# Designing a minibinder for an Arabidopsis methyltransferase-like protein

Target, a methyltransferase-like protein from Arabidopsis (possibly one domain of it): MLNHSGGSESKHCIGGVDFVTLIFTLSAVPKERMPRAIKECFAVLKPGGLLLFRDYGLYDMTMLRFEPEKRVGFREYVRSDGTLSYFFCLDTARKLFTDAGFIEVELEYCCVKAVNRRKGKDMYRVWVHGKFQKPFYN

Starting binder: SEESDDLDDVLEQVNYFMQEAGFFSVDIQLAAVDNFLKKLARMIKKLKSKKNRKKAMKVYRKLVKYRKKLKKKQ

This is the structural model for those sequences.
């Protein structure tokens, strides 16, 4: 039976964990290192365990503010302060997690409205929301 | 303001990453921490608000300490 525990679990549980979250975390990892980071998550999960994924999606309000000339790579943009930002599409997220061995349970865009902002307009955020399962082998 | 929103986005991402960092190898953690340090250093140079600069510096110093701890594990 899967044991659902929310949030950051301090769990080096014997035999792996039931649940791992990647919430606005994977986009912090350099793109070339993302496959390995996901494999590390796969390794700590029990068979049948779940990975919950949420991160910045294509057409997020912050991505839409970048001028086209600030683009420096596939889905990478230079912010006005010179830093890089990464935004996921569903196909990219699907490939990353299934290449690591996960089964896709849920994968969709989630549009979130930032109602506490008073910049004359509402701000719309687009996130990718995913649920991936480590296979039940044996 | 845009400056505050941009900073808050980066600081929130740092917070989320640090909550899960222990699952990753030292190499992955260092790569992400170095990305955050680069982002914060550049932002700190350009931040106009003293309040925002102080907030960014606090997290920057926390990451520097964490980076040193990671380097000892290599």
């Amino acid at each position: 039976m899967l044991n659902h525990s929310g949030g950051s679990e301090s769990k080096h549980c014997i035999g792996g964990v039931d649940f791992v979250t990647l919430i606005f975390t994977l986009s912090a990892v350099p793109k070339e290192r993302m496959p390995r980071a996901i494999k590390e998550c796969f390794a700590v999960l029990k068979p049948g365990g779940l990975l919950l994924f949420r991160d910045y999606g294509l057409y997020d309000m912050t991505m839409l503010r970048f001028e086209p000339e600030k683009r420096v790579g596939f889905r990478e943009y230079v912010r006005s302060d010179g830093t890089l930002s990464y935004f996921f599409c569903l196909d990219t997220a699907r490939k990353l997690f299934t290449d690591a061995g996960f089964i896709e349970v849920e994968l969709e865009y989630c549009c979130v409205k930032a109602v506490n902002r008073r910049k004359g307009k509402d701000m719309y955020r687009v996130w990718v929301h995913g649920k991936f399962q480590k296979p039940f082998y044996n | 303001s845009e400056e505050s929103d941009d900073l808050d986005d980066v600081l929130e991402q740092v917070n989320y990453f640090m909550q899960e960092a222990g699952f990753f190898s030292v190499d992955i953690q260092l790569a992400a921490v170095d990305n955050f340090l680069k982002k914060l250093a550049r932002m700190i140079k350009k931040l106009k608000s003293k309040k925002n600069r102080k907030k960014a510096m606090k997290v920057y110093r926390k990451l520097v300490k964490y980076r040193k701890k990671l380097k000892k594990k290599q």

All structures and effects on binding described here were computed, not measured.

## Step 1: E20Y/I28K

The starting design was the first reference. Its E20, in helix 1, hydrogen-bonded to target T21 and T25, while I28, in helix 2, lay against target V29, R33, R36 and A37. E20→Y/I28→K was predicted to destabilize the complex severely and was dropped. The variant could not be placed reliably. Tyrosine may have been too bulky, or lysine repelled by the arginines.

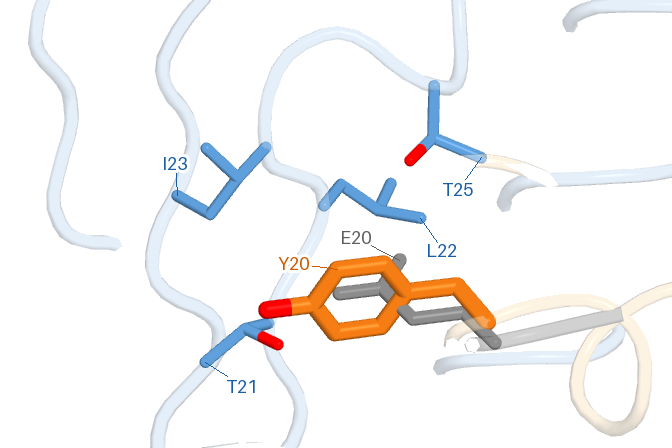
E20→Y overlaid on the reference pose near target T21 and T25, with the old side chain gray, the new one orange and target residues blue. Dashes in these pictures mark polar contacts in a single prediction; the text follows the consensus of the predictions, so the two can differ.

## Step 2: F24H

The substitution F24→H changed a binder loop residue that nestled among target L22, T25, A37 and C41. By the model, the variant was far less likely to bind, so the reference stood. Its position on the target was uncertain, but this largely nonpolar patch probably suited a phenyl ring better than a smaller, polar imidazole.

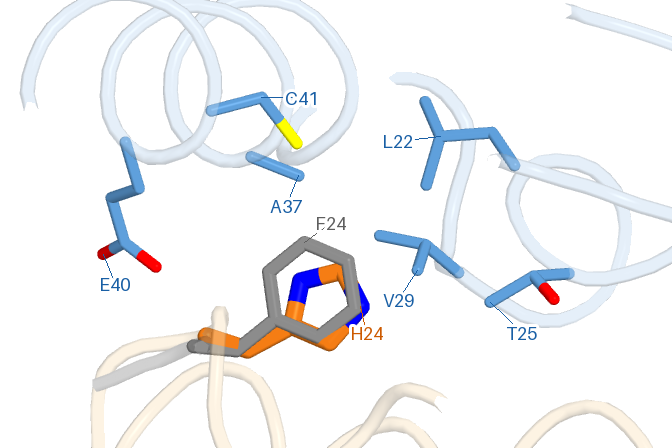
F24→H overlaid on the reference pose, with target L22, T25, A37 and C41.

## Step 3: A31Q

In helix 2, binder A31 rested against target P30. With A31→Q, the design was expected to be a much weaker binder and was discarded. No dependable pose emerged. Glutamine's long, flexible side chain may have been hard to accommodate at this close approach.

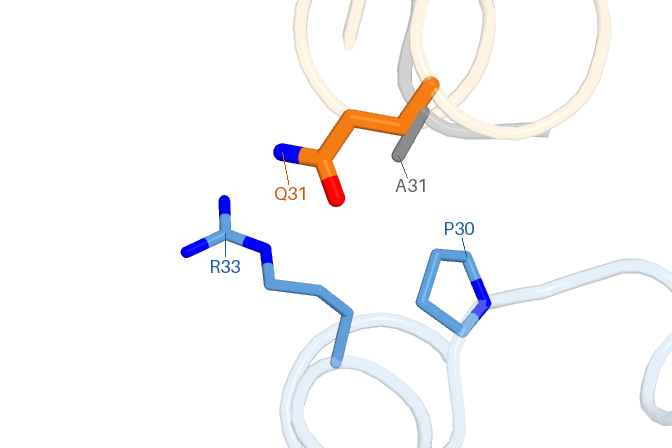
A31→Q beside target P30 and R33.

## Step 4: A31S/K39V

A31→S/K39→V altered the same contact with target P30, along with a helix 2 lysine that touched target T83. The pair was predicted to destabilize the complex and was not kept. Again the pose was uncertain. Both new residues favor helices less than those they replaced, so either could have loosened helix 2.

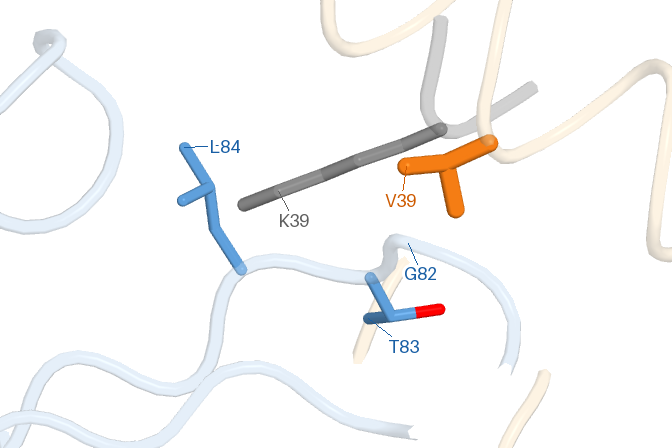
K39→V near target G82, T83 and L84.

## Step 5: S1Y/E20S

Binder S1 only grazed target K119, whereas E20 hydrogen-bonded to target T21 and T25. S1→Y/E20→S was predicted to stabilize the complex greatly and became the reference.

Y1 settled against target M123, and S20 touched target M1 while keeping the hydrogen bond to T25. Serine may have offered that bond without glutamate's bulk and charge, and tyrosine added nonpolar contact, but their contributions were not separated.

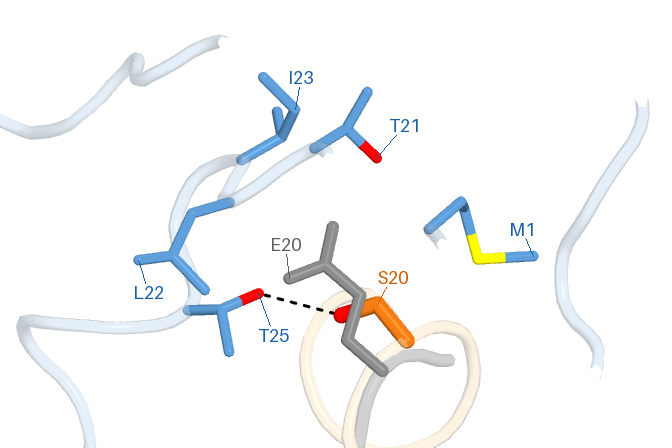
E20→S with target M1, T21 and T25.

## Step 6: G22R

Binder G22, in helix 1, had no lasting contact with the target. G22→R made binding more likely, by the model, and was carried forward.

The arginine found no steady partner either, although binder S20 and F24 now leaned on target T25, and binder D27 formed a salt bridge with target R33. The benefit may have been indirect, since replacing a flexible glycine often steadies a helix.

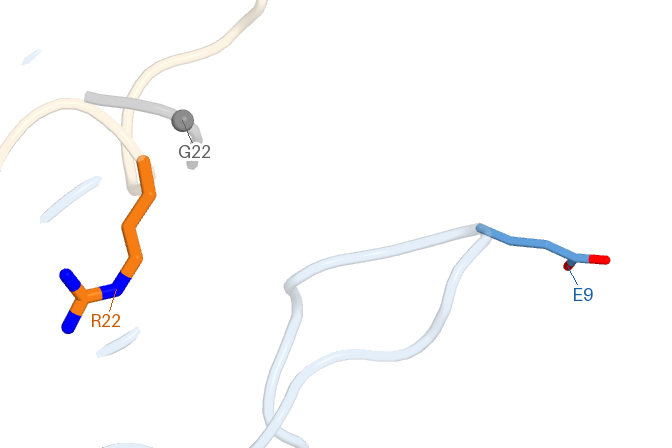
G22→R with target E9.

## Step 7: Y16W/S25Q

Y16→W/S25→Q changed a helix 1 residue lying against target I23 and F24, and a loop residue hydrogen-bonded to target R36 and E40. Predicted stability stayed about the same, and so the reference remained.

W16 covered the same partners, suggesting room for either aromatic ring. Q25 kept the bond to R36 but touched E40 without hydrogen-bonding to it.

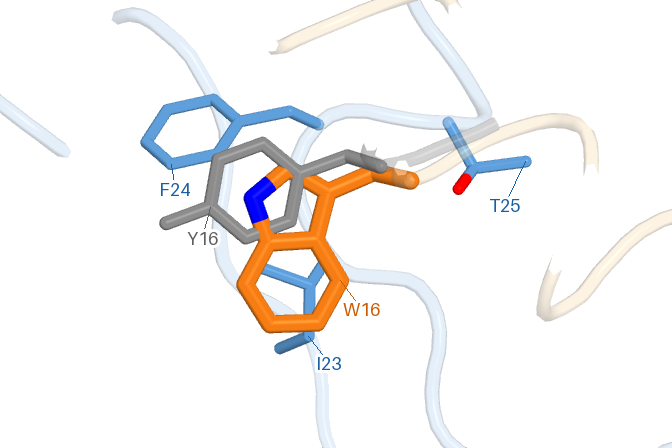
Y16→W beside target I23, F24 and T25.

## Step 8: D9Q/F36I

Binder D9, in helix 1, formed a salt bridge with target R125, and F36, in helix 2, touched target A28. After D9→Q/F36→I, the design was expected to bind about as well as the reference, which was retained.

Q9 hydrogen-bonded to R125 and gained a backbone hydrogen bond and close contact with target Y56, perhaps offsetting the lost charge pair. I36 still supplied a nonpolar surface for A28.

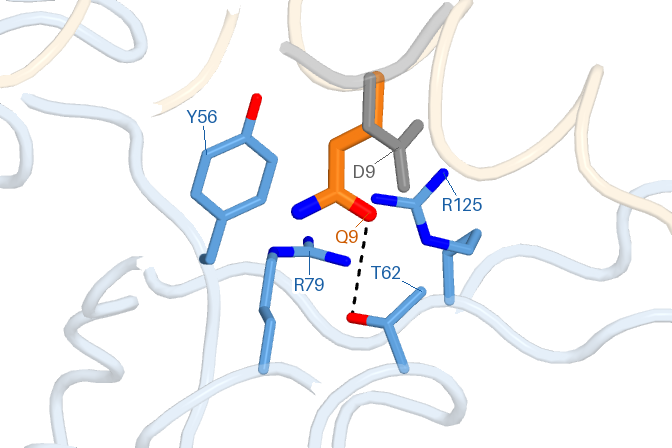
D9→Q with target Y56 and R125.

## Step 9: D6N/A31P

In this reference, binder D6 in helix 1 had no steady partner, and A31 touched target P30 and R33. D6→N/A31→P left the modelled likelihood of binding essentially unchanged and was not adopted.

N6 brushed target R79, and P31 kept the contact with P30. Proline usually disrupts helices, but its compact ring may have been tolerable this early in helix 2.

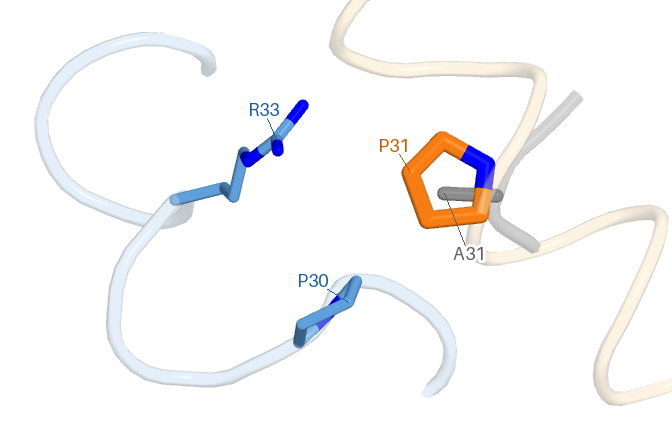
A31→P beside target P30 and R33.

## Step 10: E2D/A32I

Near the binder's N-terminus, E2 touched target K119, while A32 in helix 2 met target A28. E2→D/A32→I gave what was expected to be a stronger binder, and this became the reference.

D2 had no lasting contact, but I32 reached both A28 and V29 of the target, and binder N35 regained a hydrogen bond to the A28 backbone. Fuller nonpolar packing is a plausible explanation, though neither substitution was tested alone.

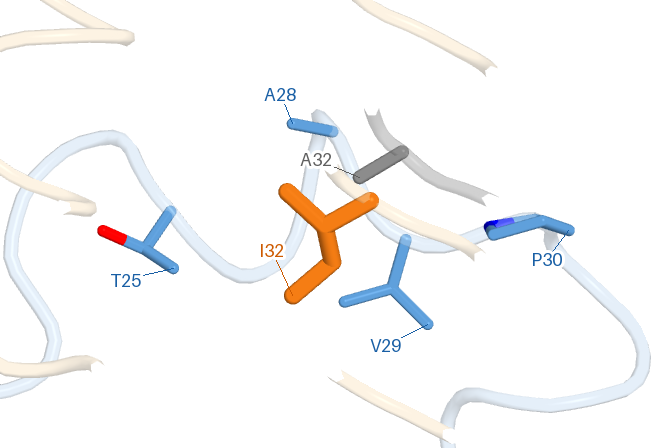
A32→I with target A28, V29 and P30.

## Step 11: S20E/N35Y

Binder S20 now made only slight contact with target T21 and T25, and N35 hydrogen-bonded to the backbone of target A28. S20→E/N35→Y was predicted to be strongly destabilizing and was rejected.

The pose shifted, and binder F17 lost touch with T25. E20 hydrogen-bonded to T21, while Y35 lay against A28 without the backbone bond. A cost for glutamate would agree with step 5, but the bulky tyrosine could also have displaced the binder.

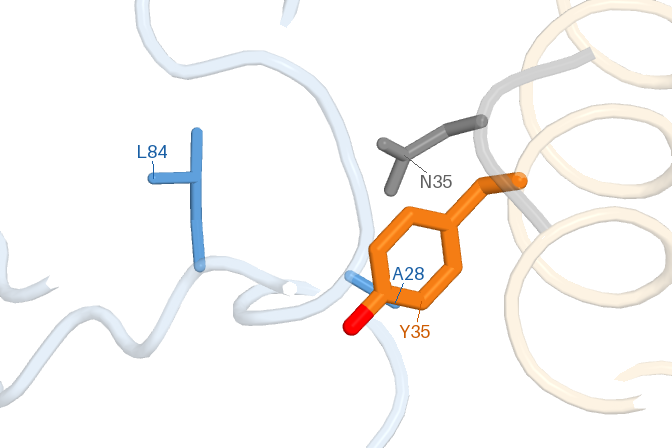
N35→Y near target A28 and L84.

## Step 12: Y1S/A31D

Y1→S/A31→D replaced the binder residues resting on target M123 and P30, respectively. By the model, the variant was about as likely to bind as the reference, which stayed.

S1 merely skimmed target R118. D31 kept the P30 contact and added a salt bridge to target R33, while binder D2 and D6 paired with target R65. Either Y1 mattered little or these charge pairs compensated for its loss. Position 31 evidently could accept a short polar side chain.

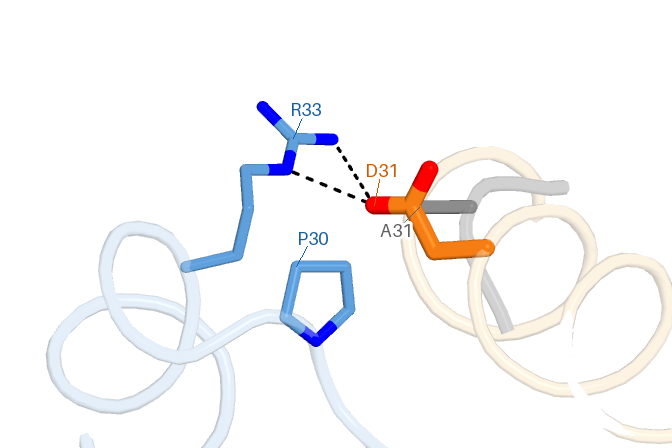
A31→D with target P30 and R33.

## Step 13: D2N/D6N

Binder D2 lacked a steady partner. D6 now formed a salt bridge with target R79 and a hydrogen bond with S80, but also sat near the target's negatively charged D81. Neutralizing both with D2→N/D6→N had little effect on predicted stability, and the pair was set aside.

N2 remained unengaged, and N6 only glanced off R79. Lost attraction and relieved repulsion may have roughly cancelled.

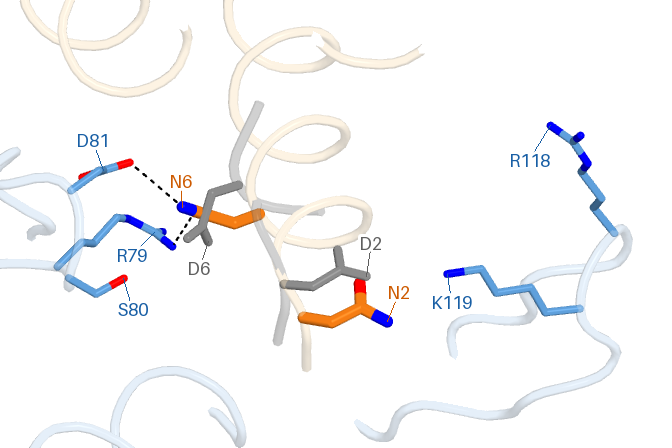
D2→N/D6→N with target R79, S80, D81, R118 and K119.

## Step 14: D9W/F24I

Binder D9 paired with target R125, and binder F24 occupied the patch formed by target L22, T25, A37 and C41. A far weaker binder was expected from D9→W/F24→I, so it was discarded.

The model could not settle on a pose. Branched isoleucine may not have filled the space of a flat ring, although tryptophan at the polar R125 site could also have been responsible.

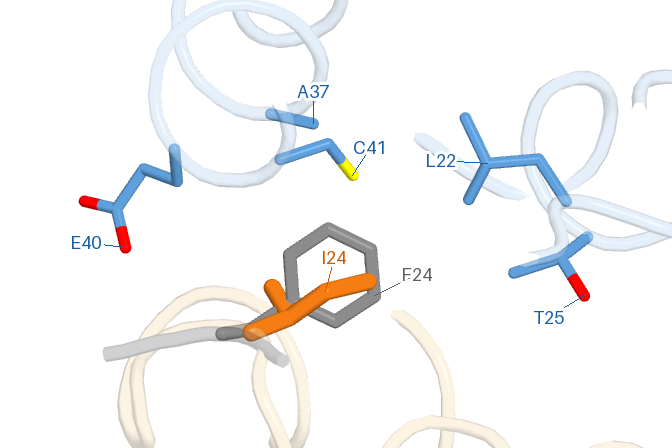
F24→I with target L22, T25, A37 and C41.

## Step 15: I28V/R42Q

In helix 2, binder I28 lay against target R33, R36, A37 and E40, and R42 touched target T83. I28→V/R42→Q was predicted neither to stabilize nor to destabilize the complex appreciably, leaving the reference in place.

The shorter V28 retained A37 and E40, and Q42 touched target D81 as well as T83. Valine apparently preserved enough of the nonpolar contact.

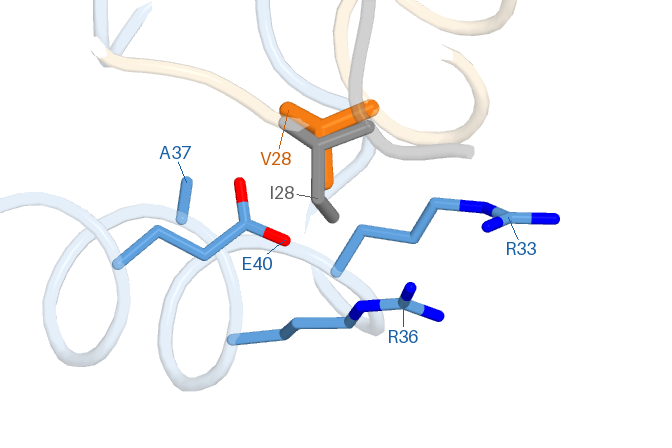
I28→V with target R33, R36, A37 and E40.

## Step 16: F24Y/F36T

F24→Y/F36→T changed the binder's ring against target L22, T25, A37 and C41, and its ring against target A28. Binding became much less likely, by the model, and the variant was not kept.

No reliable pose was found. Each substitution brought a hydroxyl to a mostly nonpolar contact, where shedding water may have been costly, so either could have caused the loss.

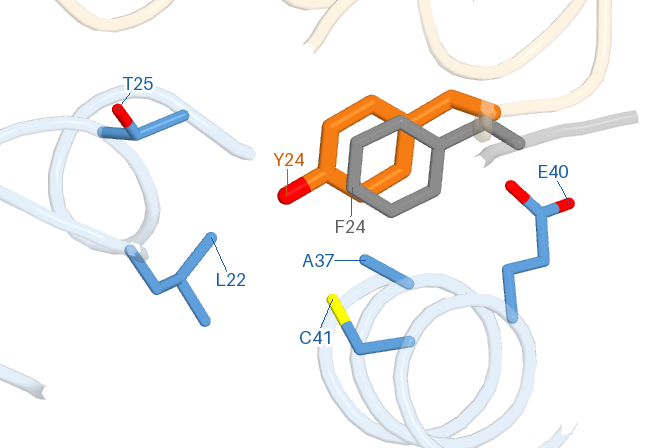
F24→Y with target L22, T25, A37 and C41.

## What the predictions favor

The best design came from step 10 and carried S1→Y/E2→D/E20→S/G22→R/A32→I. It had a confidently modelled interface and was expected to be a much stronger binder than the starting design.

Final binder: YDESDDLDDVLEQVNYFMQSARFFSVDIQLAIVDNFLKKLARMIKKLKSKKNRKKAMKVYRKLVKYRKKLKKKQ

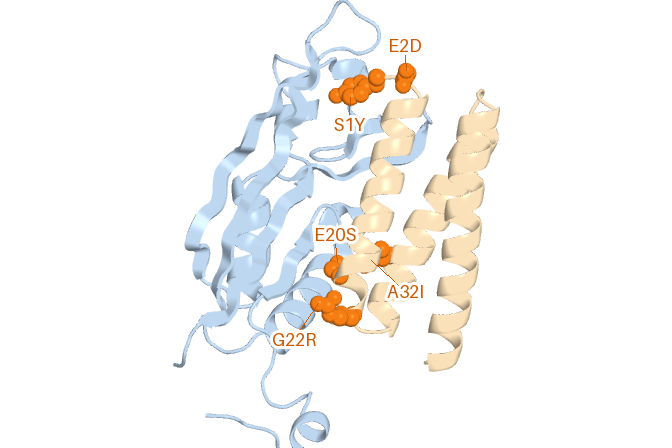
The whole final complex, with the target pale blue, the binder pale orange and side chains that differ from the start as orange spheres.

The predictions favor a nonpolar center built around phenylalanine at binder position 24, against target L22, T25, A37 and C41. Every variant that replaced it fared far worse, though only histidine was tested alone. Around it, the best design used aromatic residues at 16, 17 and 23, and nonpolar ones at 28, 32 and 36, with I32 covering target A28 and V29. Tryptophan at 16, valine at 28 and isoleucine at 36 were tolerated in paired substitutions.

The polar contacts included binder Q13 with target S27, binder S25 with target E40, and binder N35 with the backbone of target A28. The salt bridges from binder positions 6 and 9 appeared replaceable.

The predictions also lean toward a small residue at 20, arginine rather than glycine at 22, and a compact side chain at 31, facing target P30. They argue most directly against histidine at 24 and glutamine at 31. Large residues at 20 or 35, lysine at 28, tryptophan at 9, threonine at 36, and serine at 31 with valine at 39 also warrant caution, although that evidence came only from paired substitutions.